Editing a minibinder against a general stress protein from Emticicia

The target was a general stress protein from the bacterium Emticicia, or possibly one domain of it. Its binding site spanned helices, strands and loops, with a hydrophobic patch and a polar, largely acidic region.

Target sequence: MENQEFKEIAQIIDSVKFGMLSTLGKGNKIHSRPMTTSQIEDNGYIWFFTSIETDLVKEISLKDSIQLSYAEPTDNVYISINGDAEIINNKAKKEELWTPLAKAWFPKGVDDPNLVLVKIKVNEAEVWDSGSNRILSLAKIVKAIFNSERFEADDDSHKVIKM

Starting binder, 85 residues: GKKSKKEKVRELFREFLKGKAIQFLQTQQRYDQYKEAYERNADKDITEEEKRKYLREAALELLKSFLKSFKRSFKKLLRKIAKLN

Two binder helices lay across the site, meeting target F18, L101, A104 and W105 in the patch and target E72, T74, D75 and D129 in the polar region. All structures and effects on binding were computed, not measured. Below, residues belong to the binder unless marked as the target's.

The first trial made A37L and S69V. A37 had rested against target A104 and W105, and S69 had hydrogen-bonded to target D75. The variant showed reduced predicted binding and was dropped. It could not be placed reliably on the target, so there were no contacts to interpret. Valine cannot supply serine's hydroxyl bond, but either edit could have been responsible.

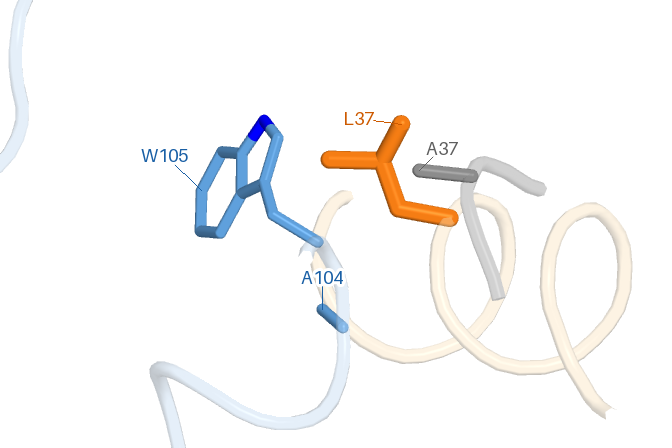
A37L beside target A104 and W105, with the old side chain gray, the new one orange and target residues blue. The close-ups each come from a single predicted structure, whose polar contacts are dashed; only those that persist from model to model count as bonds in the text.

Next came K20R and R72A. Both original residues formed salt bridges with target D75, and R72 also contacted target I12 and S15. This binder was predicted to bind about as tightly as the starting design, which was retained. R20 preserved its bridge, while A72 touched only target Q11. Hydrogen bonds shifted elsewhere, perhaps compensating for the missing arginine.

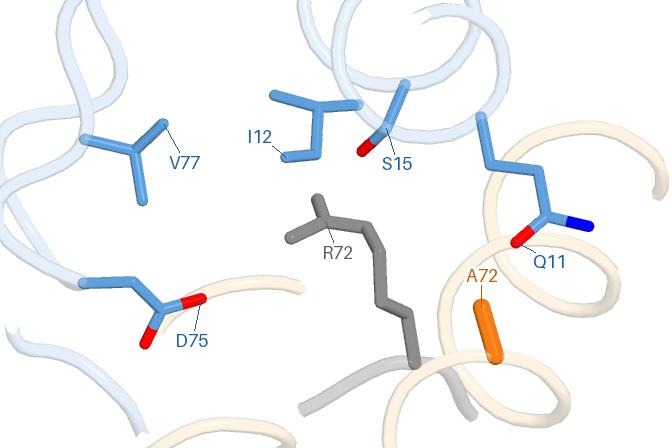
R72A with target Q11, I12, S15 and D75.

E57R and E61D changed two second-helix glutamates that lay against target P100 and L101, respectively. The computed result was a loss in affinity, and neither edit was kept. No dependable binding arrangement emerged, leaving it unclear whether the charge reversal or the shortened side chain mattered more.

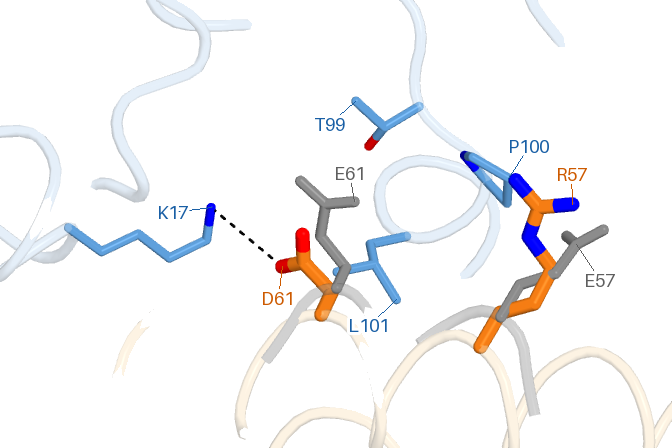
E57R and E61D near target K17, P100 and L101.

The following trial paired E57L with A58Y. E57 had leaned on target P100, while A58 only grazed target P100 and L101. With these edits, the binder was predicted to grip worse, so the starting design stayed. Its placement was again uncertain. A tyrosine ring may have been too bulky, or the glutamate may have been needed.

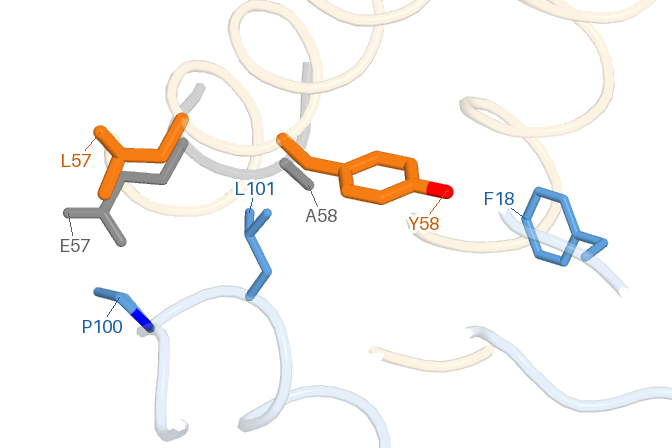
E57L and A58Y near target F18, P100 and L101.

G19A and Q23N lay in the first helix, where G19 brushed target T74 and Q23 hydrogen-bonded to target E72, T74 and D75. Expected binding was on par with the starting design's, and the edits were not adopted. A19 remained marginal, and the shorter N23 bonded only to target T74, suggesting that glutamine's wider network was dispensable.

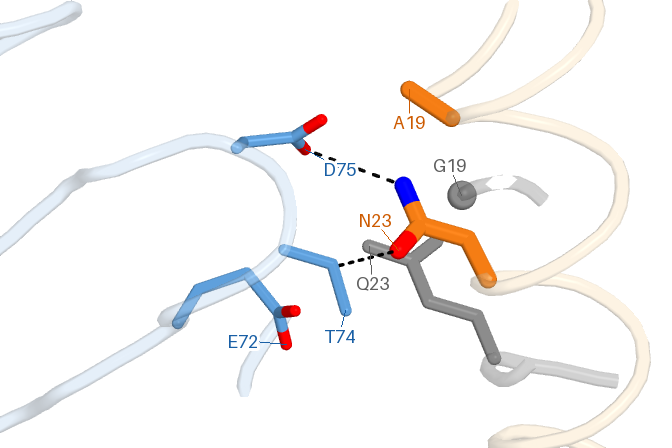
G19A and Q23N with target E72, T74 and D75.

E15L and Y54D followed. E15 had no lasting contact, whereas Y54 lay against target K103 and A104. The variant showed improved predicted binding and became the best design so far. L15 made no lasting contact either, but D54 added a salt bridge to target K103. Pairing an acid with that lysine was the likelier cause, although the edits were not tested separately.

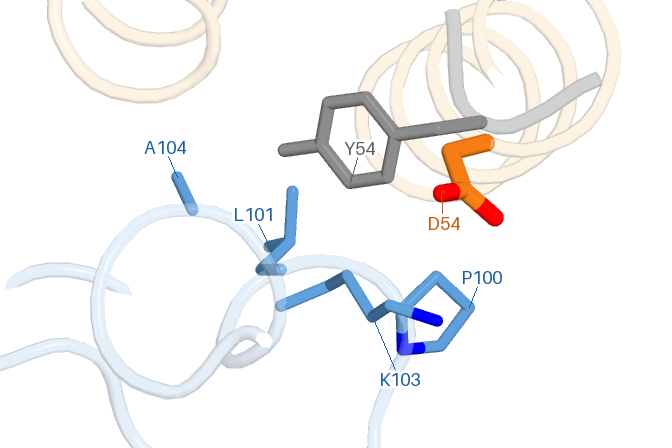
Y54D with target P100, L101, K103 and A104.

Onto that design went A58I and S65V. A58 had skimmed target P100 and L101, and S65 had hydrogen-bonded to the backbone of target S15. This binder was predicted to bind more tightly, and both edits were carried forward. V65 settled against target K17, while I58 extended its light contacts to target A104. Nonpolar packing, for which lysine's long carbon chain is a suitable partner, may have outweighed the lost hydrogen bond.

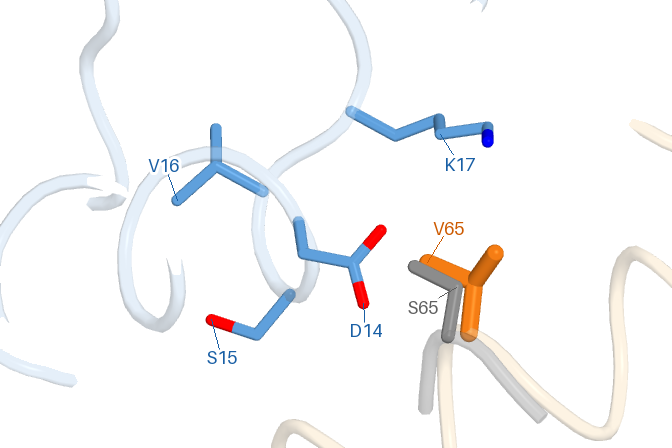
S65V beside target D14, S15, V16 and K17.

A37T and A42V enlarged two alanines, the first then touching target W105 and the second, in a binder loop, just reaching target P107. The calculation gave a gain in affinity, and both were kept. T37 contacted target A104 as well as W105, and V42 sat against target P107. Together, these modest enlargements probably filled space along the hydrophobic patch.

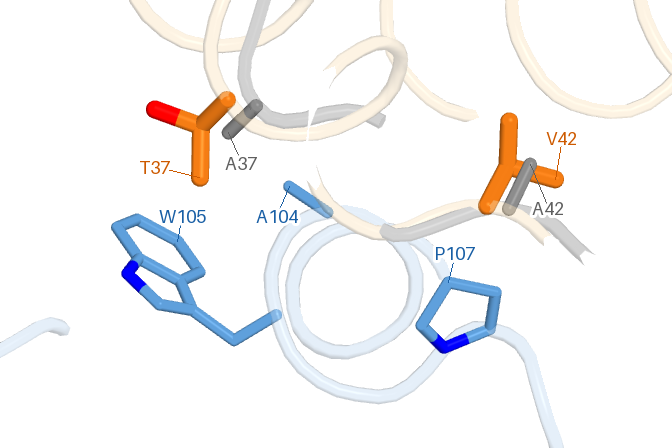
A37T and A42V with target A104, W105 and P107.

The next trial combined L62E and S73N. L62 had nestled against target F18 and L101, and S73 had hydrogen-bonded to target D75. With this pair, the modelled grip was far worse, and the edits were discarded. N73 preserved its bond, but E62 lost target F18 and scarcely reached L101. The likely cost was placing a carboxylate, which favors water, against nonpolar side chains.

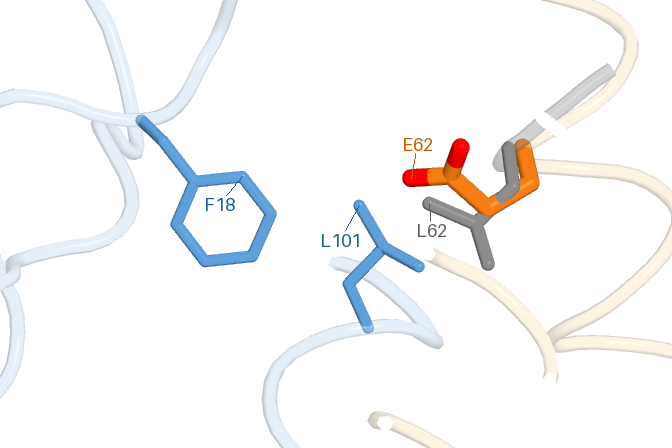
L62E beside target F18 and L101.

T37Y and K76N came next. T37 had rested on target A104 and W105, while K76 formed a salt bridge with target D129 and a hydrogen bond with target S130. Binding was expected to be weaker than for the best design so far, which stood. Y37 retained both neighbors, but N76 had no steady partner. The missing charge pair could explain this, as could the larger ring shifting the helices, since L62 also left target F18.

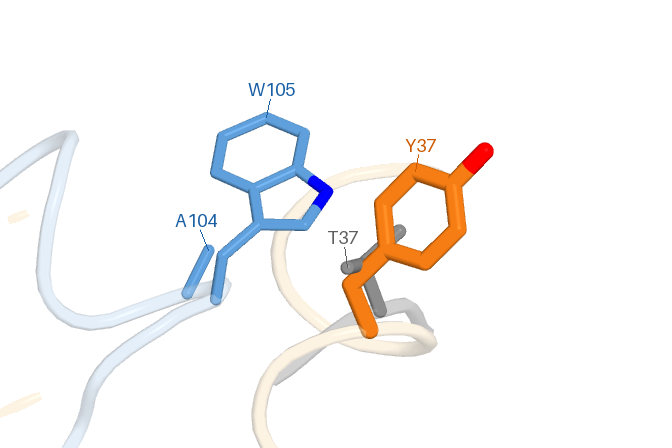
T37Y beside target A104 and W105.

E61K and R72V replaced a glutamate lying on target P100 and L101 and an arginine that by then touched target I12 and paired with target D129. The variant showed reduced predicted binding and was set aside. K61 kept its packing but brought a positive charge near target K17, and V72 only brushed target Q11 and S15. Because removing R72 had been tolerated earlier, repulsion at position 61 seemed the more plausible cause.

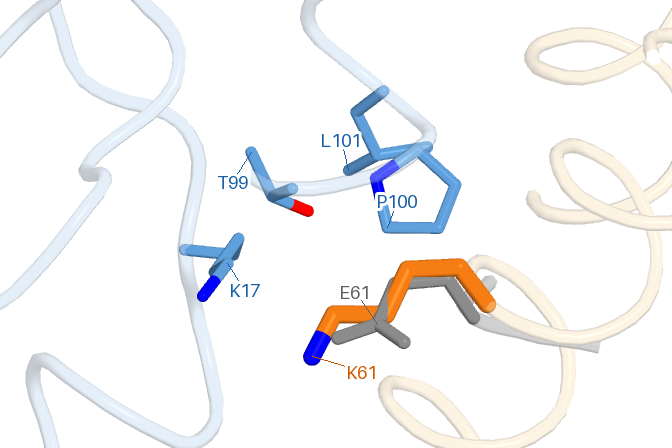
E61K with target K17, P100 and L101.

Another trial joined Q26N with R72Y. Q26 had lightly touched target E72 and T74, and R72 had spanned target I12 and D129. This binder was predicted to bind much like the best design so far and did not replace it. N26 had no consistent contact. Y72 lay on target I12 and hydrogen-bonded to target D129, so its ring and hydroxyl apparently covered both of arginine's roles.

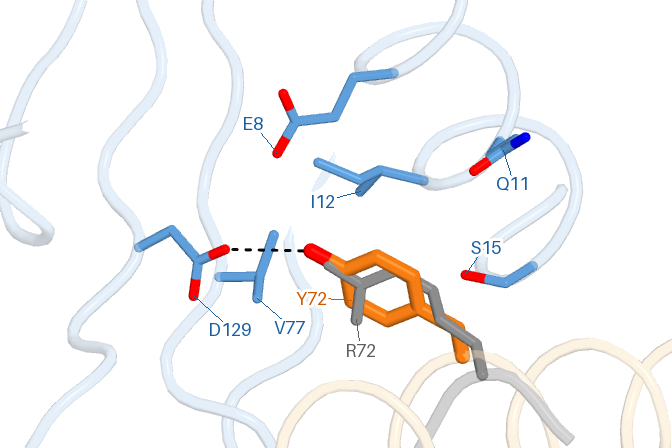
R72Y with target I12, S15 and D129.

Y34L and E50K were then tried. Y34 had contacted target F18, L101, A104 and W105 and hydrogen-bonded to target T36, while E50 had no regular partner. Computed affinity rose, making this the best design so far. L34 kept only target A104 and W105, and K50 sat near the like-charged target K103, so their own contacts did not explain the gain. The first helix may have seated better, since Y38 gained contact with target P107 and N41 with target W105.

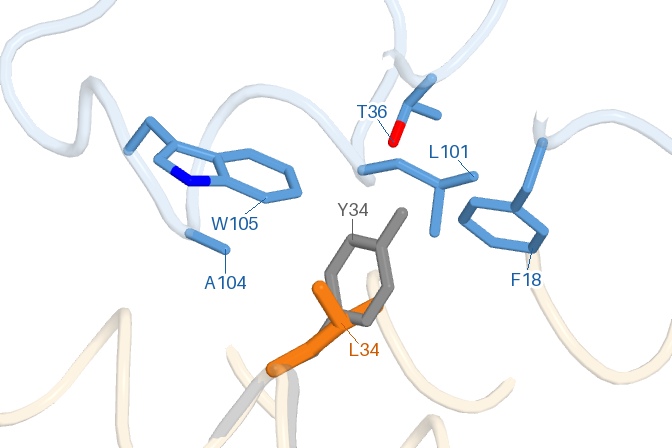
Y34L among target F18, T36, L101, A104 and W105.

E57L and I58V altered two residues that now engaged target K103, E57 through a salt bridge and I58 through packing. With these edits, the binder was predicted to hold the target less well, and neither was retained. L57 merely grazed target P100, and V58 target P100 and L101. Losing both interactions with the lysine was the probable reason.

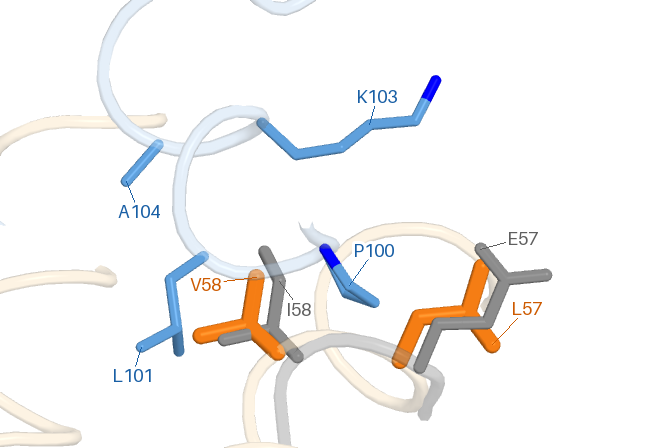
E57L and I58V near target P100, L101 and K103.

Y38M and K76R changed one residue in each helix. Y38 had covered target A104 and P107, sharing a backbone hydrogen bond with the former, and K76 had engaged target D129 and the backbone of target D75. Expected binding was weaker than for the best design so far, so the pair was dropped. R76 kept both interactions, while M38 held target A104 but lost P107. This hinted that the aromatic ring mattered against the proline, though other contacts also shifted.

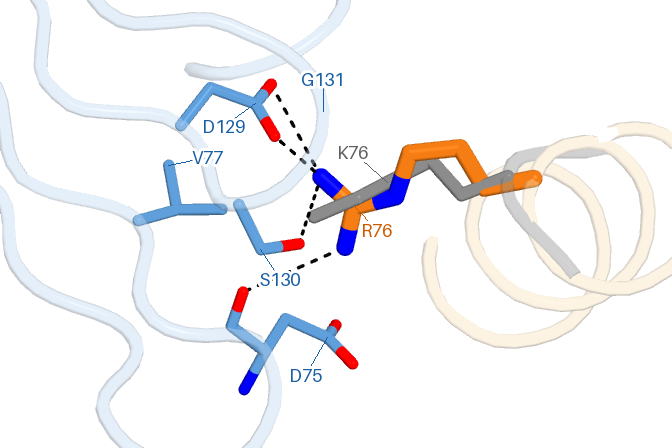
K76R with target D75, V77, D129 and S130.

The overall best design carried E15L, Y34L, A37T, A42V, E50K, Y54D, A58I and S65V. It was predicted to bind far better than the start, with a confidently modelled interface.

Final sequence: GKKSKKEKVRELFRLFLKGKAIQFLQTQQRYDQLKETYERNVDKDITEEKKRKDLREIALELLKVFLKSFKRSFKKLLRKIAKLN

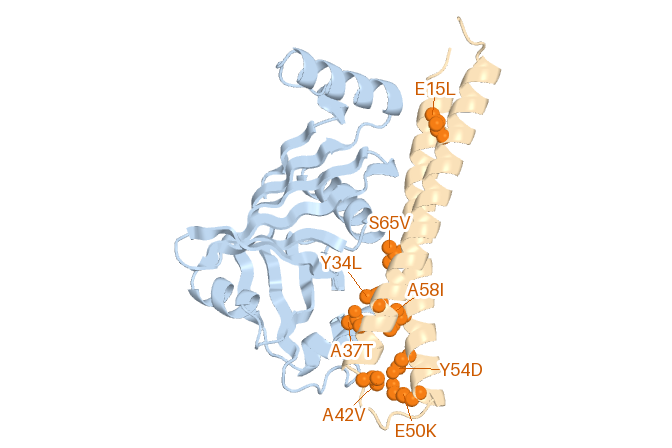
The final complex, with the target pale blue, the binder pale orange and side chains that differ from the start as orange spheres.

Because edits came in pairs, preferences at single positions remained inferences. Over the target's hydrophobic patch and P107, the predictions favored leucine at binder positions 34 and 62, threonine at 37, tyrosine at 38 and valine at 42. Around target K103 they favored acids at 54 and 57 with isoleucine at 58, and near target K17, glutamate at 61 and valine at 65. In the acidic region, they favored keeping K76 for target D129, and the best design retained K20, S69 and S73 as partners for target D75. Positions 23 and 72 appeared more forgiving.

The predictions argued most strongly against a charge at 62. They also disfavored variants that removed the acid at 57, shortened or reversed it at 61, or put tyrosine at 58 or large side chains at 37. Overall, they favored moderately sized nonpolar side chains on the patch, with complementary charges around it.